Tuning an antibody Fv against a Schistocephalus solidus SH3 domain-containing protein

Target sequence: MYNRLQSEKNEGVVPFCSRVFPVPVNAIAVKSRTPSLFATDQLKVEEGVEVVVQKILRNGFCEAIRKDTKALGFLPINYLKFAL

Starting antibody: VH: EVQLQQPGPVLVKPGASVRMSCKASGYTFTNDVMNWVKQSHGKSLEWIGIIDFDNGETKYNQKFKGKATLTVDTSSSTAYMELNSLTSEDSAVYYCTRKLVTSLSDLGKLYWGQGTSVTVSS VL: DVVLTQTPLSLPVNIGDQASISCKSTKSALLDDISPYPDWYLQKPGQSPQLLIYLASDRFSGVPDRFSGSGSGTDFTLKISRVEAEDLGVYYCFQALDGLTFGSGTKLEIK

The site on this SH3 domain-containing protein includes a loop bearing hydrophobic Leu37 and Phe38, followed by Thr40, Asp41 and Gln42. Strands present Leu57, Phe61, Ile65, Leu72 and Phe74 alongside charged Lys55 and Glu63, while Arg33, Arg58 and Asn59 add polar groups from loops.

Antibody residues are marked VH or VL and numbered sequentially along each chain; unmarked residues belong to the target. All structures and outcomes are computed, not measured, with each effect judged at the predicted interface. Each mutant is built from and compared with the reference, the best design so far.

What happens when VL Asp32 and VL Asp58 both change to Tyr?

Prediction: Modelled binding is reduced, and the starting design remains the reference. VL Tyr32 only grazes Arg33 and Tyr79. VL Tyr58 lies against Leu57, Arg58 and Asn59, which the aspartate hardly reaches, and hydrogen bonds to the Arg58 backbone. Elsewhere, VL Ala96 loses Phe38. These contacts do not clearly explain the decline.

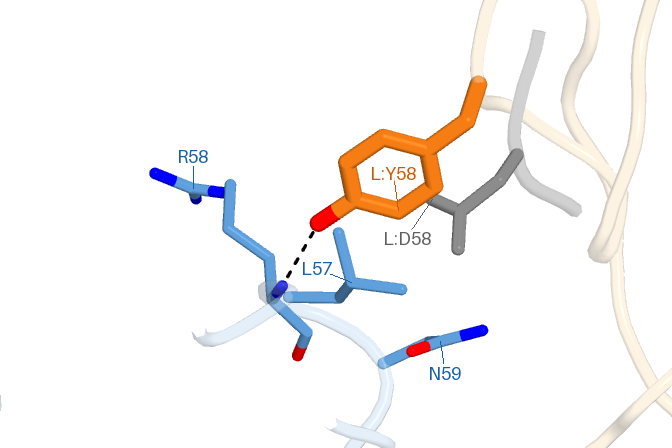
VL Asp58 to Tyr, with the old side chain gray, the new one orange, and target Leu57, Arg58 and Asn59 blue. Only one of the repeated predictions is pictured each time, with dashes for its possible hydrogen bonds; the text goes by what most predictions agree on, which may be fewer bonds.

What follows from VH Ile50 to Ser with VH Asp52 to Glu?

Prediction: The pair is predicted to boost binding and becomes the reference. VH Ser50 keeps Phe38 but gives up Leu37, which VH Glu52 reaches where aspartate has no steady contact. VH Val33 also gains Thr40. A shorter side chain beside a longer one may fit this target loop better, though neither mutation is tested alone.

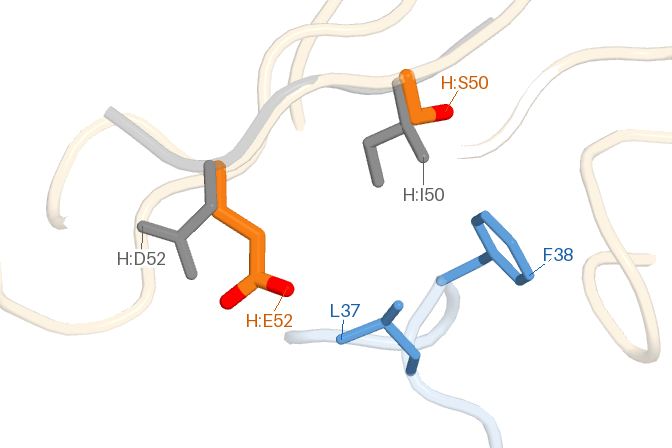
VH Ile50 to Ser and VH Asp52 to Glu, with target Leu37 and Phe38.

How does VH Glu52 to Ile fare alongside VL Leu31 to Thr?

Prediction: Computed binding is improved, and both mutations carry forward. VH Ile52 touches Phe38 as well as Leu37, plausibly suiting these oily side chains better than a charged residue does. VH Glu57 also meets Phe38. VL Thr31 loosens leucine's contact with Pro76, and its neighbours trade partners: VL Ile34 gains Gln42 and Phe74, while VL Asp32 loses a hydrogen bond to Tyr79 and VL Pro36 leaves Phe61.

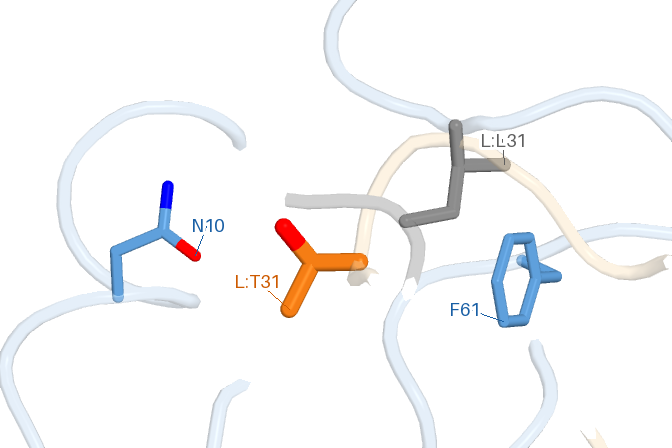
VL Leu31 to Thr, with target Asn10 and Phe61 and the old binder laid onto the new pose.

What about VH Gly108 to Ser with VL Tyr54 to Ile?

Prediction: This mutant is predicted to diminish binding, so the reference stands. VH Ser108 rests on Phe74, which glycine only brushes. VL Ile54 keeps Phe74 but loses the tyrosine's contact with Leu57 and its hydrogen bonds to Lys55 and Glu63. The missing hydroxyl is a likely cost, although the pose also shifts.

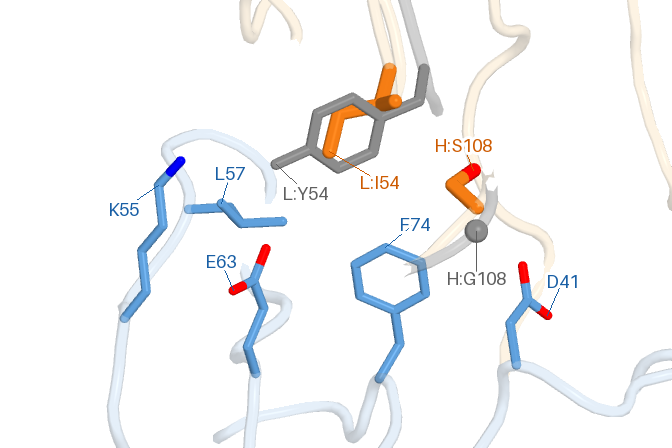
VL Tyr54 to Ile and VH Gly108 to Ser, with target Lys55, Leu57, Glu63 and Phe74.

What is the effect of VH Leu104 to Glu with VL Ser57 to Gln?

Prediction: Expected binding is about the same, and neither mutation is kept. VH Glu104 retains Gln54, loses Ile65 and brings its negative charge near Glu63. VL Gln57 touches Arg58, as serine does. New bonds from VL Asp32 to Arg33 and Tyr79 may offset the repulsion.

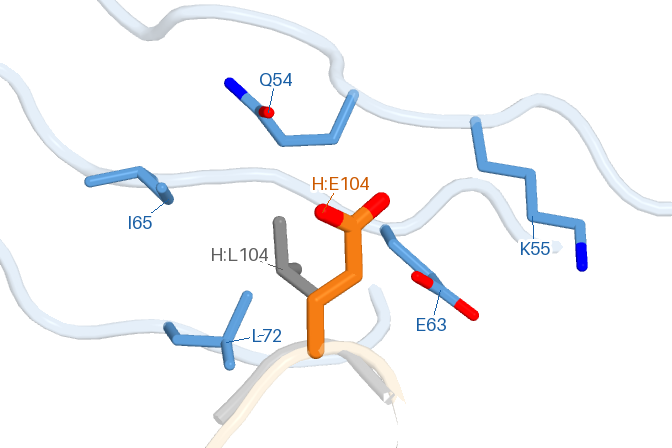
VH Leu104 to Glu, with target Gln54, Glu63 and Ile65.

How do VH Ile52 to Trp and VH Gly108 to Lys perform?

Prediction: Modelled binding is greatly reduced, and the reference stays. VH Trp52 touches Leu37 and Phe38, like isoleucine. VH Lys108 forms a salt bridge with Glu63 but sits near the like charge of Lys55. The pose shifts, and Phe38 exchanges VH Val33, VH Ser50 and VH Glu57 for other partners. Added bulk at either position may be responsible.

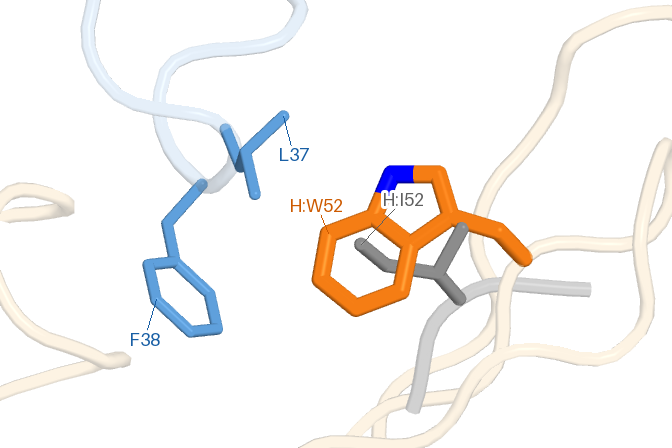
VH Ile52 to Trp, with target Leu37 and Phe38.

What comes of VL Ile34 to Pro with VL Pro36 to Leu?

Prediction: Computed binding improves, making this the reference. VL Pro34 keeps isoleucine's contacts with Gln42, Phe61 and Phe74, and VL position 36 has no steady partner before or after. The gains lie elsewhere: VL Asp33 forms a salt bridge with Arg33, VL Leu55 meets Phe61, and VL Asp58 meets Arg58. Proline restricts the backbone, so moving it may reshape CDR-L1 favourably.

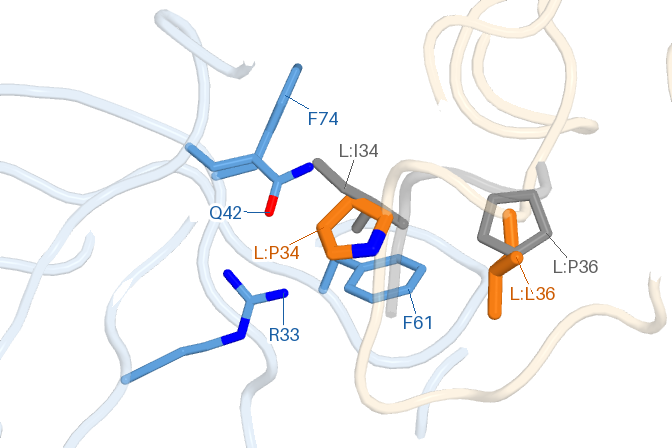
VL Ile34 to Pro and VL Pro36 to Leu, with target Arg33, Gln42, Phe61 and Phe74.

What happens with VL Thr31 to Val and VL Asp58 to Glu?

Prediction: The mutant leaves predicted binding essentially unchanged and is set aside. Neither residue at VL position 31 steadily touches the target. VL Glu58 preserves the negative charge, the Leu57 contact and the hydrogen bond to the Arg58 backbone, which may be why the swap matters little.

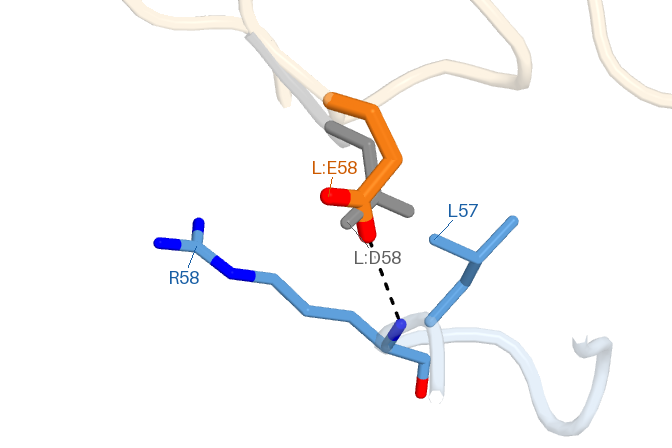
VL Asp58 to Glu, with target Leu57 and Arg58.

How does VH Val33 to Pro fare with VL Thr31 to Arg?

Prediction: Modelled binding holds level, so the reference is retained. VH Pro33 keeps Thr40 but loses Phe38, while VL Arg31 gains a hydrogen bond to the Asn59 backbone. The salt bridge to Arg33 disappears. Gains and losses may roughly cancel.

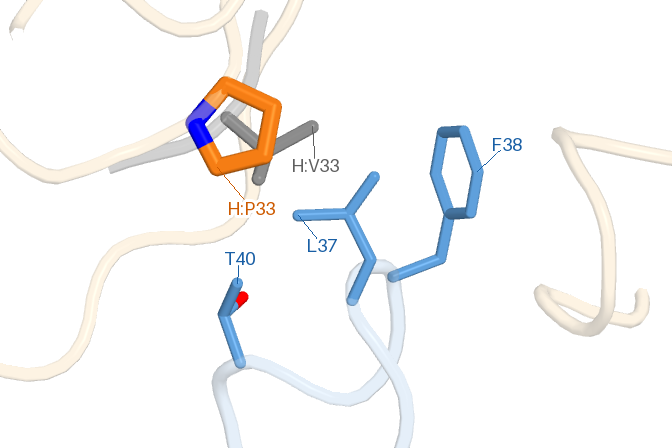
VH Val33 to Pro, with target Leu37, Phe38 and Thr40.

What follows from VH Ile51 to Tyr with VL Asp58 to Tyr?

Prediction: Expected binding is reduced, and both mutations are dropped. VH Tyr51 loses a faint contact with Phe38, and VH Ile52 and VH Glu57 also leave that ring. VL Tyr58 keeps Leu57 and the backbone hydrogen bond but no longer rests against Arg58. This is the second decline involving VL Tyr58, which casts suspicion on it without isolating it.

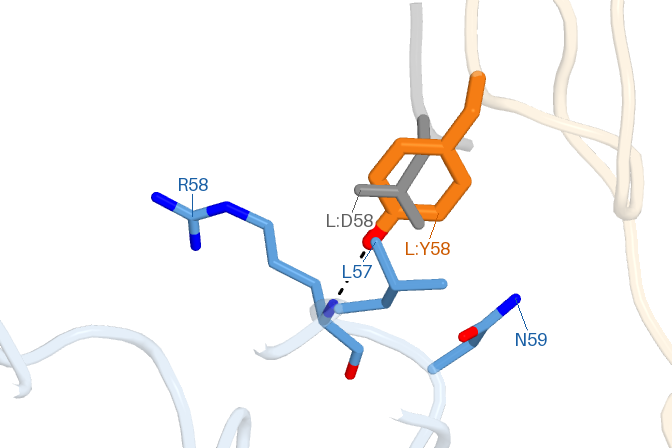
VL Asp58 to Tyr, with target Leu57, Arg58 and Asn59.

What about VL Asp32 to Glu with VL Leu55 to Ile?

Prediction: There is little change in computed binding, and the reference stands. VL Glu32 makes a backbone hydrogen bond to Arg33, which the aspartate only skims, but VL Asp33 loses its salt bridge there. VL Ile55 reproduces leucine's contacts with Asn59, Phe61 and Phe74, as suits a similar hydrophobic side chain.

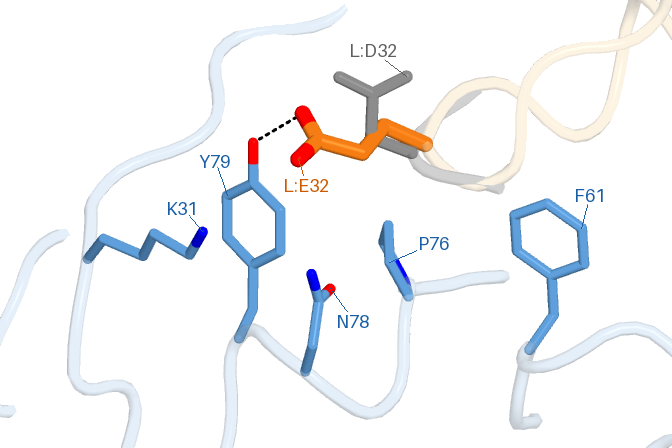
VL Asp32 to Glu, with target Phe61, Pro76 and Tyr79.

How do VL Pro34 to Leu and VL Ser35 to His perform?

Prediction: Together they are predicted to diminish binding and are not kept. VL Leu34 has the same partners as proline, and VL His35 keeps serine's hydrogen bond to Gln42 while pressing against that residue. The Arg33 salt bridge is lost, but neutral mutants lose it too. A less favourable loop shape is a possible cause.

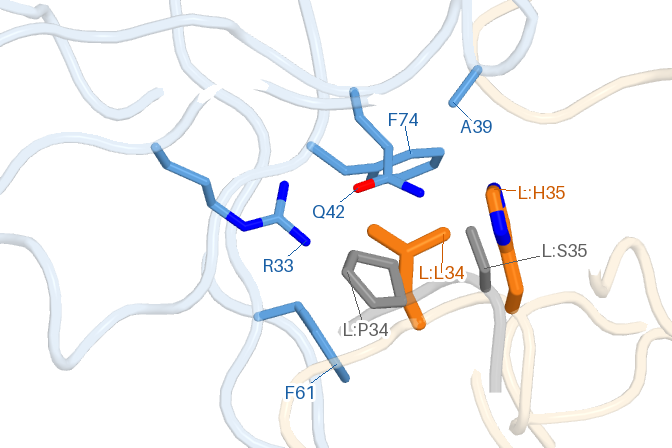
VL Pro34 to Leu and VL Ser35 to His, with target Arg33, Gln42, Phe61 and Phe74.

What is the effect of VL Leu30 to Lys with VL Asp32 to Gln?

Prediction: Modelled binding is about unchanged, leaving the reference in place. VL position 30 has no steady contact either way, and VL Gln32 trades several glancing contacts for a firmer one with Pro76. Both positions appear to tolerate these polar side chains.

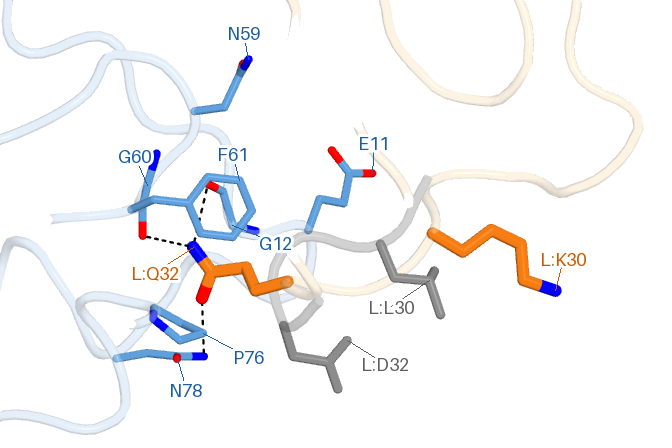
VL Asp32 to Gln and VL Leu30 to Lys, with target Asn59, Phe61 and Pro76.

What comes of VH Leu107 to Thr with VL Asp58 to Leu?

Prediction: Computed binding falls sharply, and the mutant is discarded. VH Leu107 nestles among Asp41, Glu63, Leu72, Gly73 and Phe74, whereas the smaller, polar threonine only grazes Phe74. VL Leu58 touches Leu57, Arg58 and Asn59 but lacks the hydrogen bond to the Arg58 backbone. Both losses could contribute.

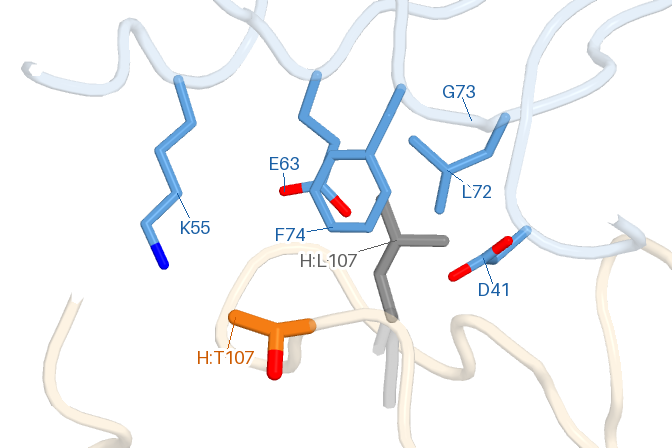
VH Leu107 to Thr, with target Asp41, Glu63, Leu72, Gly73 and Phe74.

What happens with VH Leu107 to Gly and VL Asp32 to Tyr?

Prediction: The pair is predicted to diminish binding greatly, so the reference stays. VH Gly107, lacking a side chain, keeps none of leucine's contacts. VL Tyr32 lies against Lys31 and Tyr79, and the antibody adopts a different pose. Two large declines now share the removal of VH Leu107, suggesting that it is an anchor.

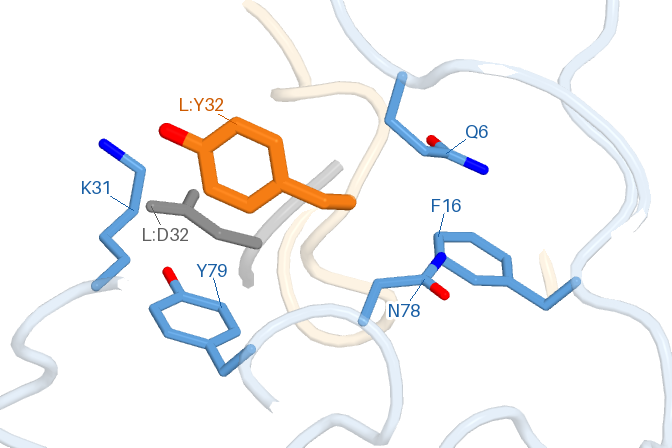
VL Asp32 to Tyr, with target Lys31 and Tyr79 and the old binder laid onto the new pose.

The best design overall carries VH Ile50 to Ser, VH Asp52 to Ile, VL Leu31 to Thr, VL Ile34 to Pro and VL Pro36 to Leu. Its predicted binding is greatly improved over the start, and its interface is modelled with confidence.

Final antibody: VH: EVQLQQPGPVLVKPGASVRMSCKASGYTFTNDVMNWVKQSHGKSLEWIGSIIFDNGETKYNQKFKGKATLTVDTSSSTAYMELNSLTSEDSAVYYCTRKLVTSLSDLGKLYWGQGTSVTVSS VL: DVVLTQTPLSLPVNIGDQASISCKSTKSALTDDPSLYPDWYLQKPGQSPQLLIYLASDRFSGVPDRFSGSGSGTDFTLKISRVEAEDLGVYYCFQALDGLTFGSGTKLEIK

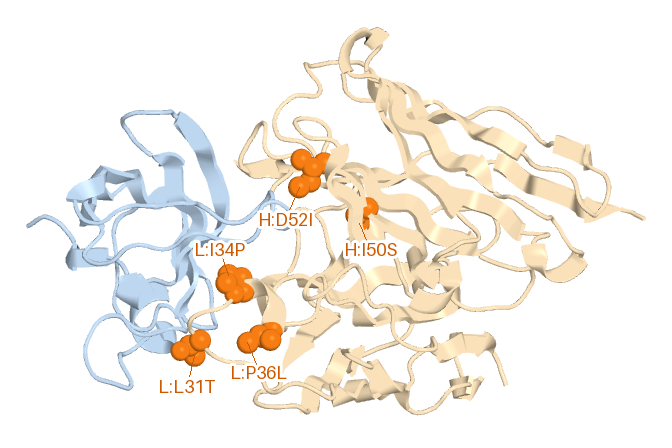
The final complex, with the target pale blue, the binder pale orange and side chains that differ from the start as orange spheres.

Because the mutations come in pairs, lessons about single positions are inferences. The predictions favour a hydrophobic VH Leu107 against Leu72 and Phe74, and a small VH Ser50 with a medium-sized hydrophobic VH Ile52 at the Leu37 and Phe38 loop. They also favour VL Pro34, paired with VL Leu36, with the proline joining an aliphatic residue at VL position 55 on Phe61 and Phe74.

Around these patches, the favoured design keeps polar partners: VH Lys99 for Asp41, VL Ser35 for Gln42, VL Tyr54 for Lys55 and Glu63, and an acidic residue at VL position 58 for the Arg58 backbone. The predictions argue against shrinking VH Leu107, removing VL Tyr54, adding bulk at VH positions 52 and 108 together, or placing Tyr or Leu at VL position 58.